User: What surface does this antibody Fv cover on its target, the response regulatory domain of YrkP, an uncharacterized transcriptional regulatory protein from Bacillus subtilis?

Target: RILVVEDDEDIGDLLEESLTRAGYEVLRAKDGKRALQLVNDSLDLVILDIMMPGISGIETCQHIRKSSNVPILFLTARSSTLDKTEGLLAGGDDYMTKPFSEEELHARVIAQL

Starting design: VH: DVQLKQSGPGLVQPSQSLSITCTVSGFSLTSYNVHWVRQSPGKGLEWLGVIQTDGKTLYNAAFISRLTISKDNSKSQVFFKMNSLQANDTGIYYCGREEGVWGIDYWGQGTSVTVSS VL: DIQMTQTTSSLSASLGDRVTISCRASQDIKFLLNWYQQKPDGTVKLLIYYADELQSGVPSRFSGSGSGTDYSLTISNLEQEDIATYFCQQVFSDNATFGGGTKLEIK

Folding the sequences together gives this model.
Amino acid sequence: RILVVEDDEDIGDLLEESLTRAGYEVLRAKDGKRALQLVNDSLDLVILDIMMPGISGIETCQHIRKSSNVPILFLTARSSTLDKTEGLLAGGDDYMTKPFSEEELHARVIAQL
Amino acid sequence: DVQLKQSGPGLVQPSQSLSITCTVSGFSLTSYNVHWVRQSPGKGLEWLGVIQTDGKTLYNAAFISRLTISKDNSKSQVFFKMNSLQANDTGIYYCGREEGVWGIDYWGQGTSVTVSS
Amino acid sequence: DIQMTQTTSSLSASLGDRVTISCRASQDIKFLLNWYQQKPDGTVKLLIYYADELQSGVPSRFSGSGSGTDYSLTISNLEQEDIATYFCQQVFSDNATFGGGTKLEIK
Repeated sequence: RILVVEDDEDIGDLLEESLTRAGYEVLRAKDGKRALQLVNDSLDLVILDIMMPGISGIETCQHIRKSSNVPILFLTARSSTLDKTEGLLAGGDDYMTKPFSEEELHARVIAQL
Repeated sequence: DVQLKQSGPGLVQPSQSLSITCTVSGFSLTSYNVHWVRQSPGKGLEWLGVIQTDGKTLYNAAFISRLTISKDNSKSQVFFKMNSLQANDTGIYYCGREEGVWGIDYWGQGTSVTVSS
Repeated sequence: DIQMTQTTSSLSASLGDRVTISCRASQDIKFLLNWYQQKPDGTVKLLIYYADELQSGVPSRFSGSGSGTDYSLTISNLEQEDIATYFCQQVFSDNATFGGGTKLEIK
């Protein structure tokens, strides 16, 4: 079971379609608050956009880490070295730069599972 | 039925240690975190710390030098130990179950602790 | 540490009234705020989590609202069993601090 947290509906749709075709059960959240409501022991992975309005992906990860060790894969902008560093220091497990290929998505998902 | 039952002494001499055992039922310590909170007349409610499902602990920084939280998953017991008690540590100490959002949904009955001179 | 301020320490209201209890954080806590009810016998109950989410089993006359630094708990149609002290708690930071409480009495 994979939770996809992305405020861009097109990117979220792409992630859901690609992961569903690969056989994963996918849950969607369009912001950090909905994501925090959906996190539970049954999740195998969270894919989490860093740049979201309201609570950021980094802040969301920090709160998740207060209660859970579920693997977190960040989505980040291509040139955002500081976000990658902060994400990993906040307890994230890996990152993927937008735009990304389906091959990269599946490879990083498998590595975290 | 979810329950948290607390034991431990009510009267403690200054500079001695406080030990409280929280025995849980209706849920597994491998699936839920347990928090400790105290309530005192001078400071109200204070969060003291948490022990997570995997055994990791987080402590309020003001207590980290004298507080130890541990557990035995097979006995369904969480242990609270605080050293070097002073008069201002007088209060009611609670254990509580976390419902996944750092909200304590079930609380123990509380252990009243008096630090007398 | 994030300070949580409940400026009203005691409040009296009549049965059936609508009551609002305020809580202010010293910084933006991003909706990461819980509300608790402590009955006179000392029993504590989680009412609201994440500012406005009603905990299972809590009557719908309880509601929460707010964002940023300012939050409130509203009790509509006040009932006798609502005599209690109400506490907010931020859970944004690791040290999850509480407000000072608001004691509600019914006249």

Reply: It covers two helical stretches and neighboring loops. One stretch presents Lys33, Leu36 and Gln37, the other Glu59, His63, Lys66 and Ser67, and the loops add Ile55 and Asn69. Numbering is sequential along each chain, not by an antibody scheme. All structures and outcomes here are computed, and none is confirmed by experiment. Each variant is compared with the reference, the best design so far.

User: What does heavy-chain Asn33→Arg do in CDR-H1?

Reply: It is predicted to be tolerated, leaving the reference unchanged. Asparagine only grazes the target's Lys66 and Ser67. The longer arginine rests against Ser67, and heavy-chain Trp102 gains contact with the target's His63, but the new charge finds no salt bridge.

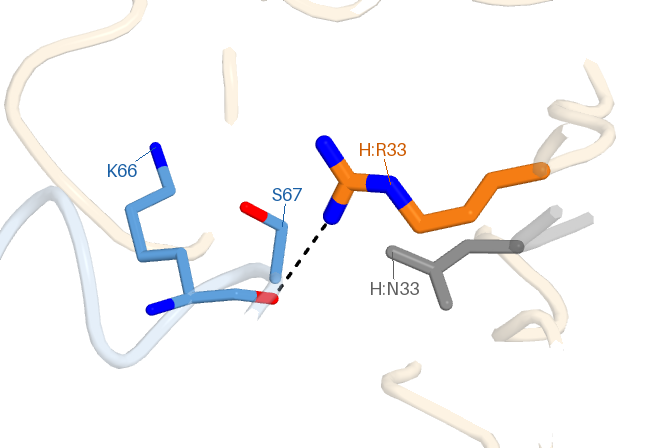
Heavy-chain Asn33→Arg beside Lys66 and Ser67, with the old side chain gray, the new one orange and target residues blue. Each close-up shows one of several predicted models, with close polar atoms joined by dashes; the text goes by what most predictions agree on, which may be fewer bonds.

User: And light-chain Tyr50→Thr, in CDR-L2?

Reply: Computed binding goes up, and this variant becomes the reference. Tyrosine lies against the target's Leu36, Gln37 and His63, hydrogen bonding to the histidine. Threonine instead touches and hydrogen bonds to Gln37, while light-chain Glu53 loses its bond to that residue.

Removing the ring may let the neighbors settle closer. Heavy-chain Val101 now meets the target's Leu36, light-chain Tyr49 meets Gln37, and heavy-chain Asn33 bonds to the backbone of Ser67.

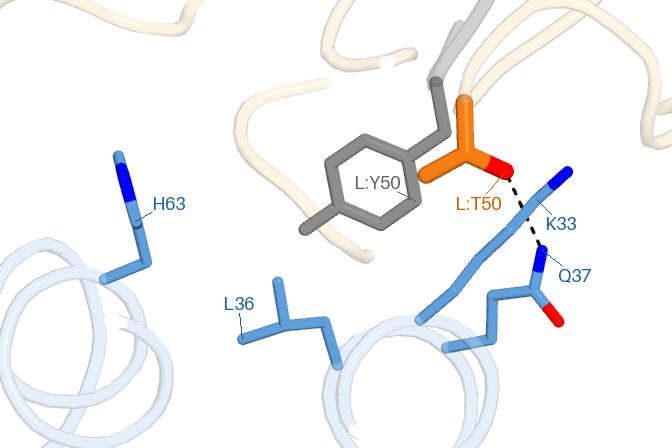
Light-chain Tyr50→Thr with the target's Lys33, Leu36, Gln37 and His63.

User: How does light-chain Leu32→Ile fare in CDR-L1?

Reply: It is inferior by the score and is dropped. Isoleucine keeps leucine's contact with the target's His63 and adds Leu36. Light-chain Asp52 also gains a hydrogen bond to the target's Gln37, and light-chain Phe92 meets His63. These gains do not explain the decline, though branching next to the backbone may fit less well.

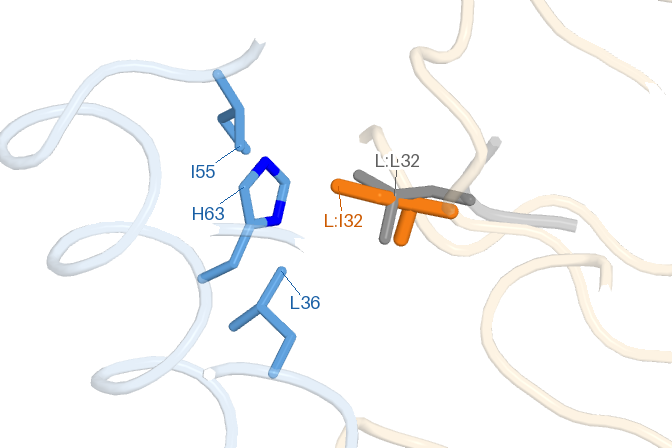
Light-chain Leu32→Ile near the target's Leu36, Ile55 and His63.

User: What about light-chain Glu53→Asp, in CDR-L2?

Reply: Computed binding holds level, so the reference stays. Glutamate only brushes the target's Gln37, whereas aspartate hydrogen bonds to it and forms a salt bridge with Lys33. Exposed polar pairs compete with water, which may be why they bring no net benefit.

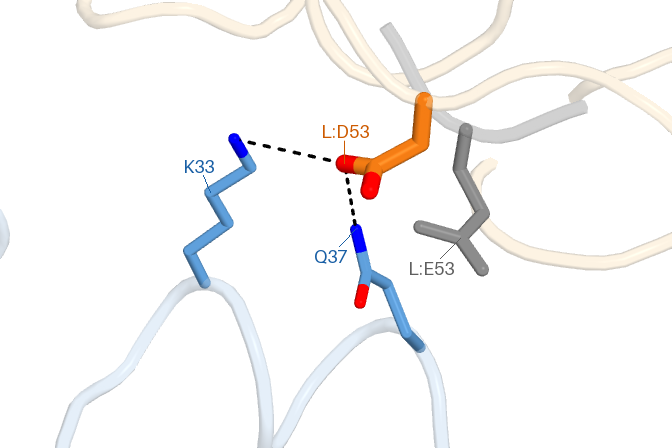
Light-chain Glu53→Asp with the target's Lys33 and Gln37.

User: What happens with light-chain Phe31→Ile, in CDR-L1?

Reply: It is predicted to be severely damaging and is discarded. The phenylalanine ring spreads across the target's Lys33, Leu36 and Ile55. With isoleucine, no reliable binding arrangement emerges, so there are no new contacts to interpret. A shorter, branched side chain may be unable to span that patch.

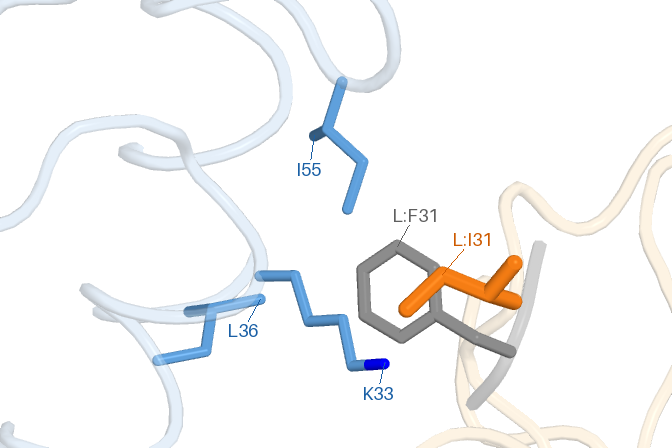
Light-chain Phe31→Ile with the target's Lys33, Leu36 and Ile55.

User: And heavy-chain Glu98→Arg, in CDR-H3?

Reply: Computed binding goes down sharply, so glutamate stays. It accepts a hydrogen bond from the target's Ser67, and the arginine variant cannot be placed on the target with confidence. Plausibly, a bulky positive donor is a poor replacement for an acceptor on a surface that already carries Lys66.

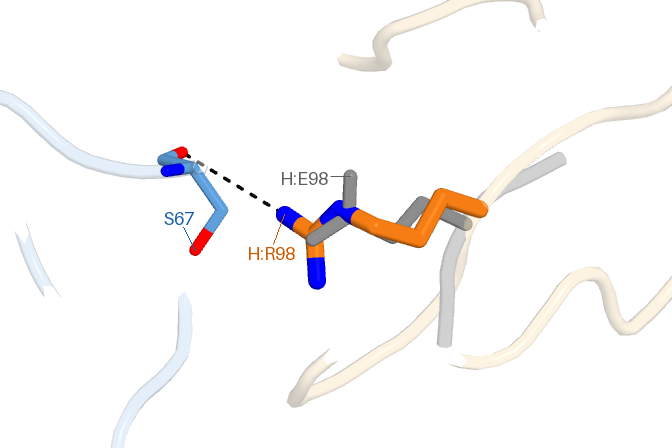
Heavy-chain Glu98→Arg beside the target's Ser67.

User: What does light-chain Phe31→Gln do?

Reply: This substitution is computed to be unfavorable and is not kept. The antibody adopts a different pose, in which glutamine merely skims the target's Lys66, in place of the ring's contacts with Lys33, Leu36 and Ile55. Together with the isoleucine result, this suggests that the ring helps position this reference.

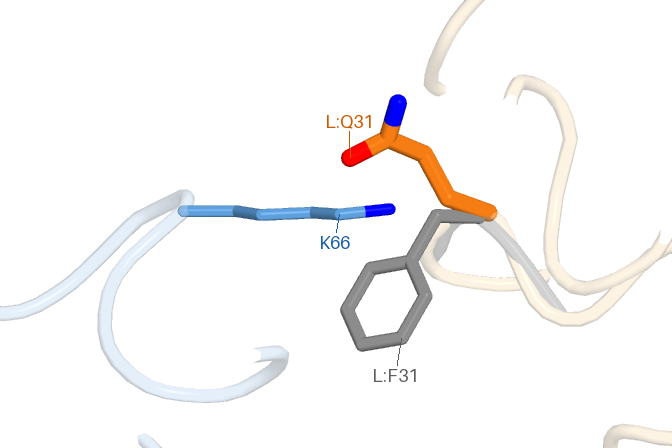
Light-chain Phe31→Gln near the target's Lys66, with the old binder laid onto the new pose.

User: How about light-chain Leu32→Arg?

Reply: It is far inferior by the score, and leucine remains. Leucine sits against the target's His63, while the arginine variant yields no trustworthy pose. A long, charged side chain probably suits this largely nonpolar spot badly. Since isoleucine also falls short, shape seems to matter as well as hydrophobicity.

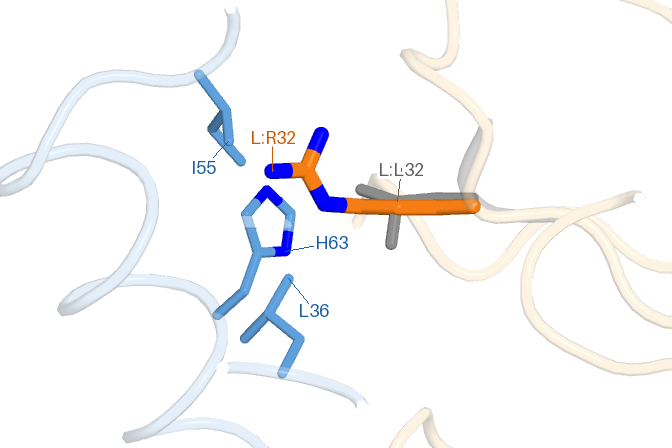
Light-chain Leu32→Arg with the target's Leu36, Ile55 and His63, the variant laid onto the earlier design's pose.

User: And light-chain Thr50→Glu?

Reply: That is computed to be highly unfavorable, so threonine stays. Glutamate preserves the hydrogen bond to the target's Gln37 and touches Lys33, which also gains a salt bridge from light-chain Glu53. However, light-chain Tyr49 loses its contact with Gln37.

The contacts alone do not account for so large a drop. Another acid beside light-chain Asp52 and Glu53 may be costly, and threonine's advantage over both tyrosine and glutamate suggests a preference for something small and neutral.

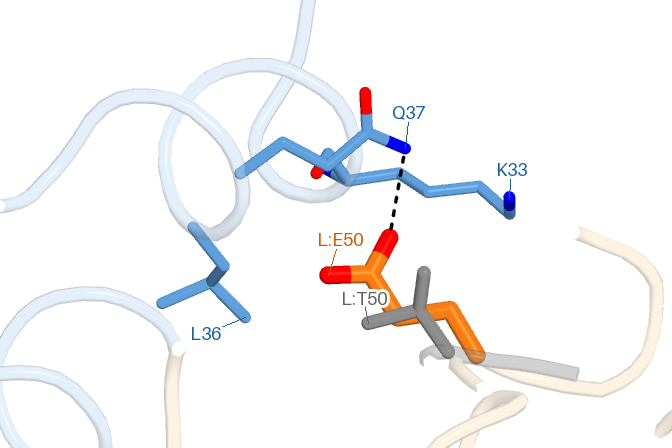
Light-chain Thr50→Glu with the target's Lys33, Leu36 and Gln37.

User: What comes of combining heavy-chain Gln52→Arg in CDR-H2 with light-chain Phe92→Tyr in CDR-L3?

Reply: The pair is predicted to be advantageous, and both enter the reference. Glutamine hydrogen bonds to the target's backbone at Arg65 and Lys66 and touches Ser67. Arginine gives up the Lys66 bond, keeps the others and extends to hydrogen bond with Asn69, a reach that suits its long, donor-rich side chain.

In the light chain, tyrosine settles against the target's His63, which phenylalanine only grazes. Heavy-chain Trp102 loses its bond to the target's Lys66 backbone. This variant cannot separate the two substitutions' contributions.

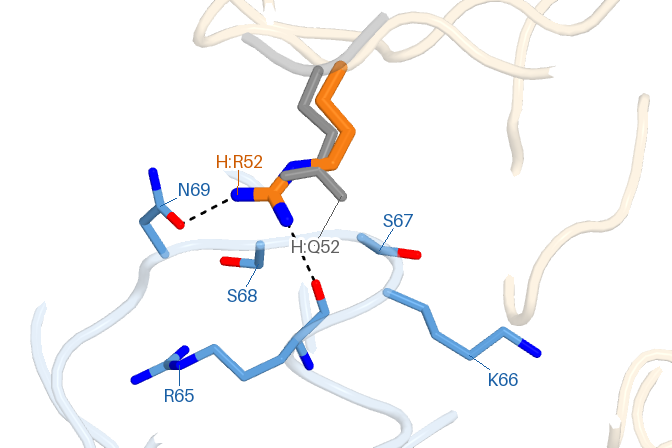
Heavy-chain Gln52→Arg with the target's Arg65, Lys66, Ser67, Ser68 and Asn69.

User: What about heavy-chain Gly103→Ile, in CDR-H3?

Reply: It is superior by the score and is carried forward. Glycine has no consistent target contact, and isoleucine only brushes Gln37, so the benefit is probably indirect, perhaps from restricting the loop's flexibility.

Heavy-chain Val101 gains a backbone-to-backbone hydrogen bond with the target's Leu36 and a contact with Val39, while heavy-chain Arg52 reaches Ser68. In exchange, heavy-chain Trp102 loses its bond to the target's Ser67, and light-chain Phe31 leaves Ile55.

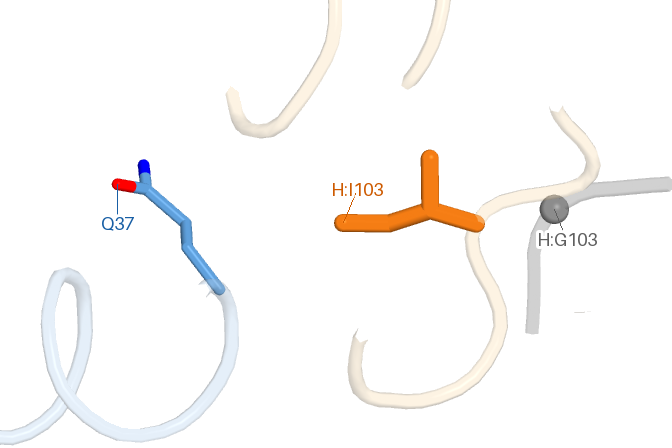
Heavy-chain Gly103→Ile near the target's Gln37.

User: What if light-chain Tyr92→Phe restores the original residue?

Reply: The reversal is predicted to be tolerated, and the reference keeps tyrosine. Here tyrosine hydrogen bonds to the target's Glu59 and leans on His63, whereas phenylalanine hardly meets His63 or Lys66. The hydroxyl appears dispensable. That points toward heavy-chain Arg52 as the source of the earlier paired gain, although the background has since changed.

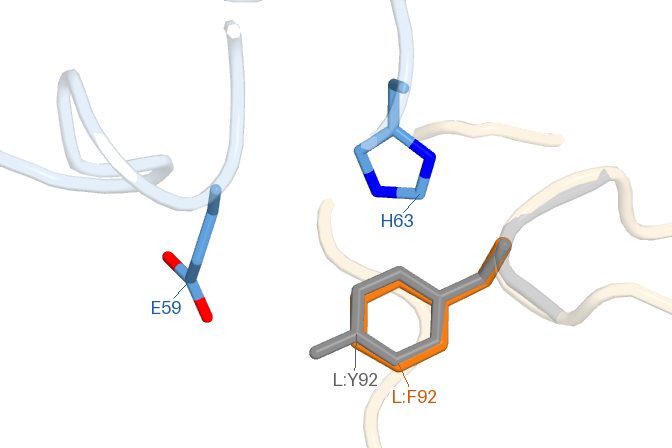
Light-chain Tyr92→Phe with the target's Glu59 and His63.

User: And heavy-chain Val101→Leu, in CDR-H3?

Reply: Computed binding goes down steeply, so valine is retained. Valine nestles among the target's Leu36, Val39, His63 and Ser67, with its backbone bonded to that of Leu36. Leucine still touches Leu36, but loses that bond and the other packing, and its backbone bonds to Ser67 instead.

Light-chain Phe31 regains the target's Leu36 and Ile55, but heavy-chain Ser31, Arg52 and Leu58 lose contact with its Asp41, Ser67 and Lys66, respectively. The larger side chain seems to overfill a snug site and displace the heavy chain.

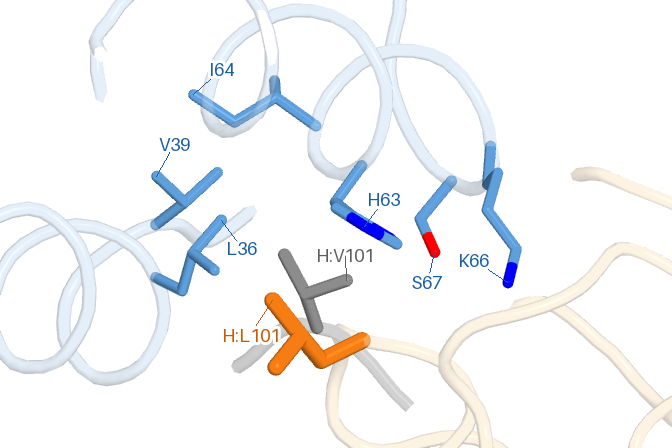
Heavy-chain Val101→Leu with the target's Leu36, Val39, His63, Ile64, Lys66 and Ser67.

User: How does light-chain Phe31→Lys fare?

Reply: It is about equal by the score, and phenylalanine stays. In this reference the ring rests only on the target's Lys33, and lysine does the same, presumably through its hydrocarbon stem. Isoleucine and glutamine replace a more broadly engaged ring in an earlier reference, so the position may have become less demanding.

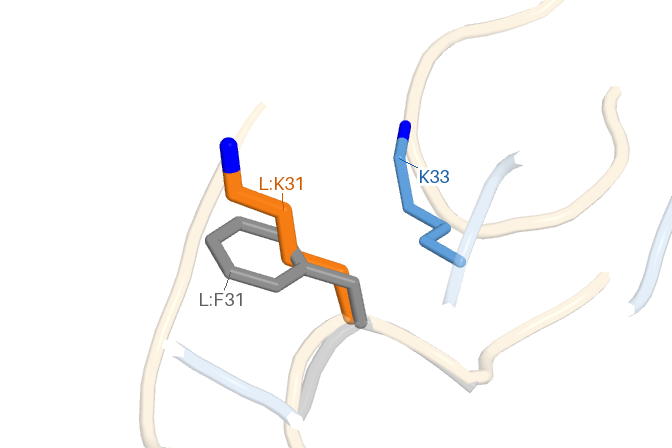
Light-chain Phe31→Lys beside the target's Lys33.

User: What about heavy-chain Leu58→Ser, in CDR-H2?

Reply: The change is computed to be neutral and is not adopted. Leucine lies against the target's Lys66, while the small, polar serine makes no lasting contact. That packing apparently contributes little.

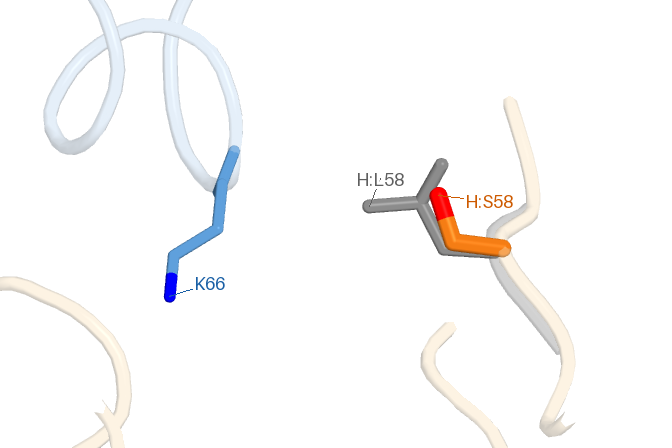
Heavy-chain Leu58→Ser near the target's Lys66.

User: And heavy-chain Arg52→Lys together with light-chain Asp52→Arg, in CDR-L2?

Reply: The combination is predicted to be damaging, and neither is kept. Heavy-chain lysine still touches the target's Ser67, but lacks arginine's contact with Ser68 and its hydrogen bonds to Asn69 and the Arg65 backbone. The light-chain charge reversal removes the salt bridge to the target's Lys33 without a steady replacement. Light-chain Tyr92 also leaves the target's His63. Either substitution, or both, could be responsible.

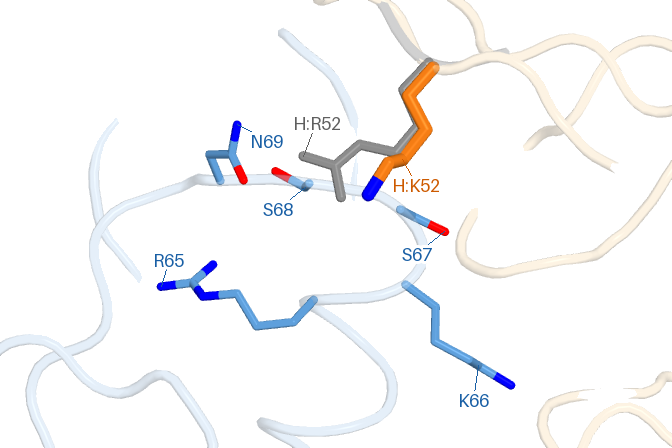
Heavy-chain Arg52→Lys with the target's Arg65, Lys66, Ser67, Ser68 and Asn69.

User: Which design is best overall?

Reply: It carries heavy-chain Gln52→Arg and Gly103→Ile with light-chain Tyr50→Thr and Phe92→Tyr. It is far superior to the start by the score, and its interface is predicted with confidence.

Final design: VH: DVQLKQSGPGLVQPSQSLSITCTVSGFSLTSYNVHWVRQSPGKGLEWLGVIRTDGKTLYNAAFISRLTISKDNSKSQVFFKMNSLQANDTGIYYCGREEGVWIIDYWGQGTSVTVSS VL: DIQMTQTTSSLSASLGDRVTISCRASQDIKFLLNWYQQKPDGTVKLLIYTADELQSGVPSRFSGSGSGTDYSLTISNLEQEDIATYFCQQVYSDNATFGGGTKLEIK

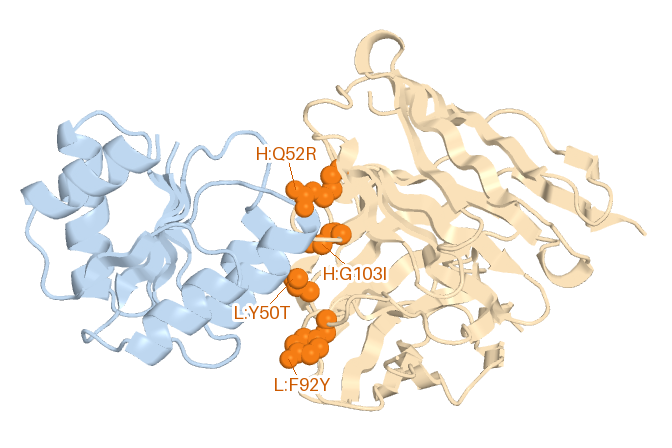
The final complex, with the target pale blue, the binder pale orange and side chains that differ from the start as orange spheres.

User: So what does this target want from a binder?

Reply: The predictions favor closely fitting nonpolar side chains around the target's Leu36 and His63: valine at heavy-chain 101 and leucine at light-chain 32. Isoleucine at heavy-chain 103 appears to support that fit, and a small, neutral threonine at light-chain 50 suits the target's Gln37.

Among polar contacts, they favor glutamate at heavy-chain 98 for the target's Ser67, and probably arginine at heavy-chain 52 for its Arg65 backbone and Asn69. Light-chain Asp52 and Lys30 complement the target's Lys33 and Glu59, though neither is tested alone. Phenylalanine is a safe choice at light-chain 31, with lysine tolerated in the final background. Heavy-chain 33 and 58 and light-chain 53 and 92 allow some variation.

The predictions disfavor leucine at heavy-chain 101, arginine at heavy-chain 98, isoleucine or arginine at light-chain 32, and a bulky or acidic residue at light-chain 50. They also argue against isoleucine or glutamine at light-chain 31, at least while its ring spans the target's Lys33, Leu36 and Ile55.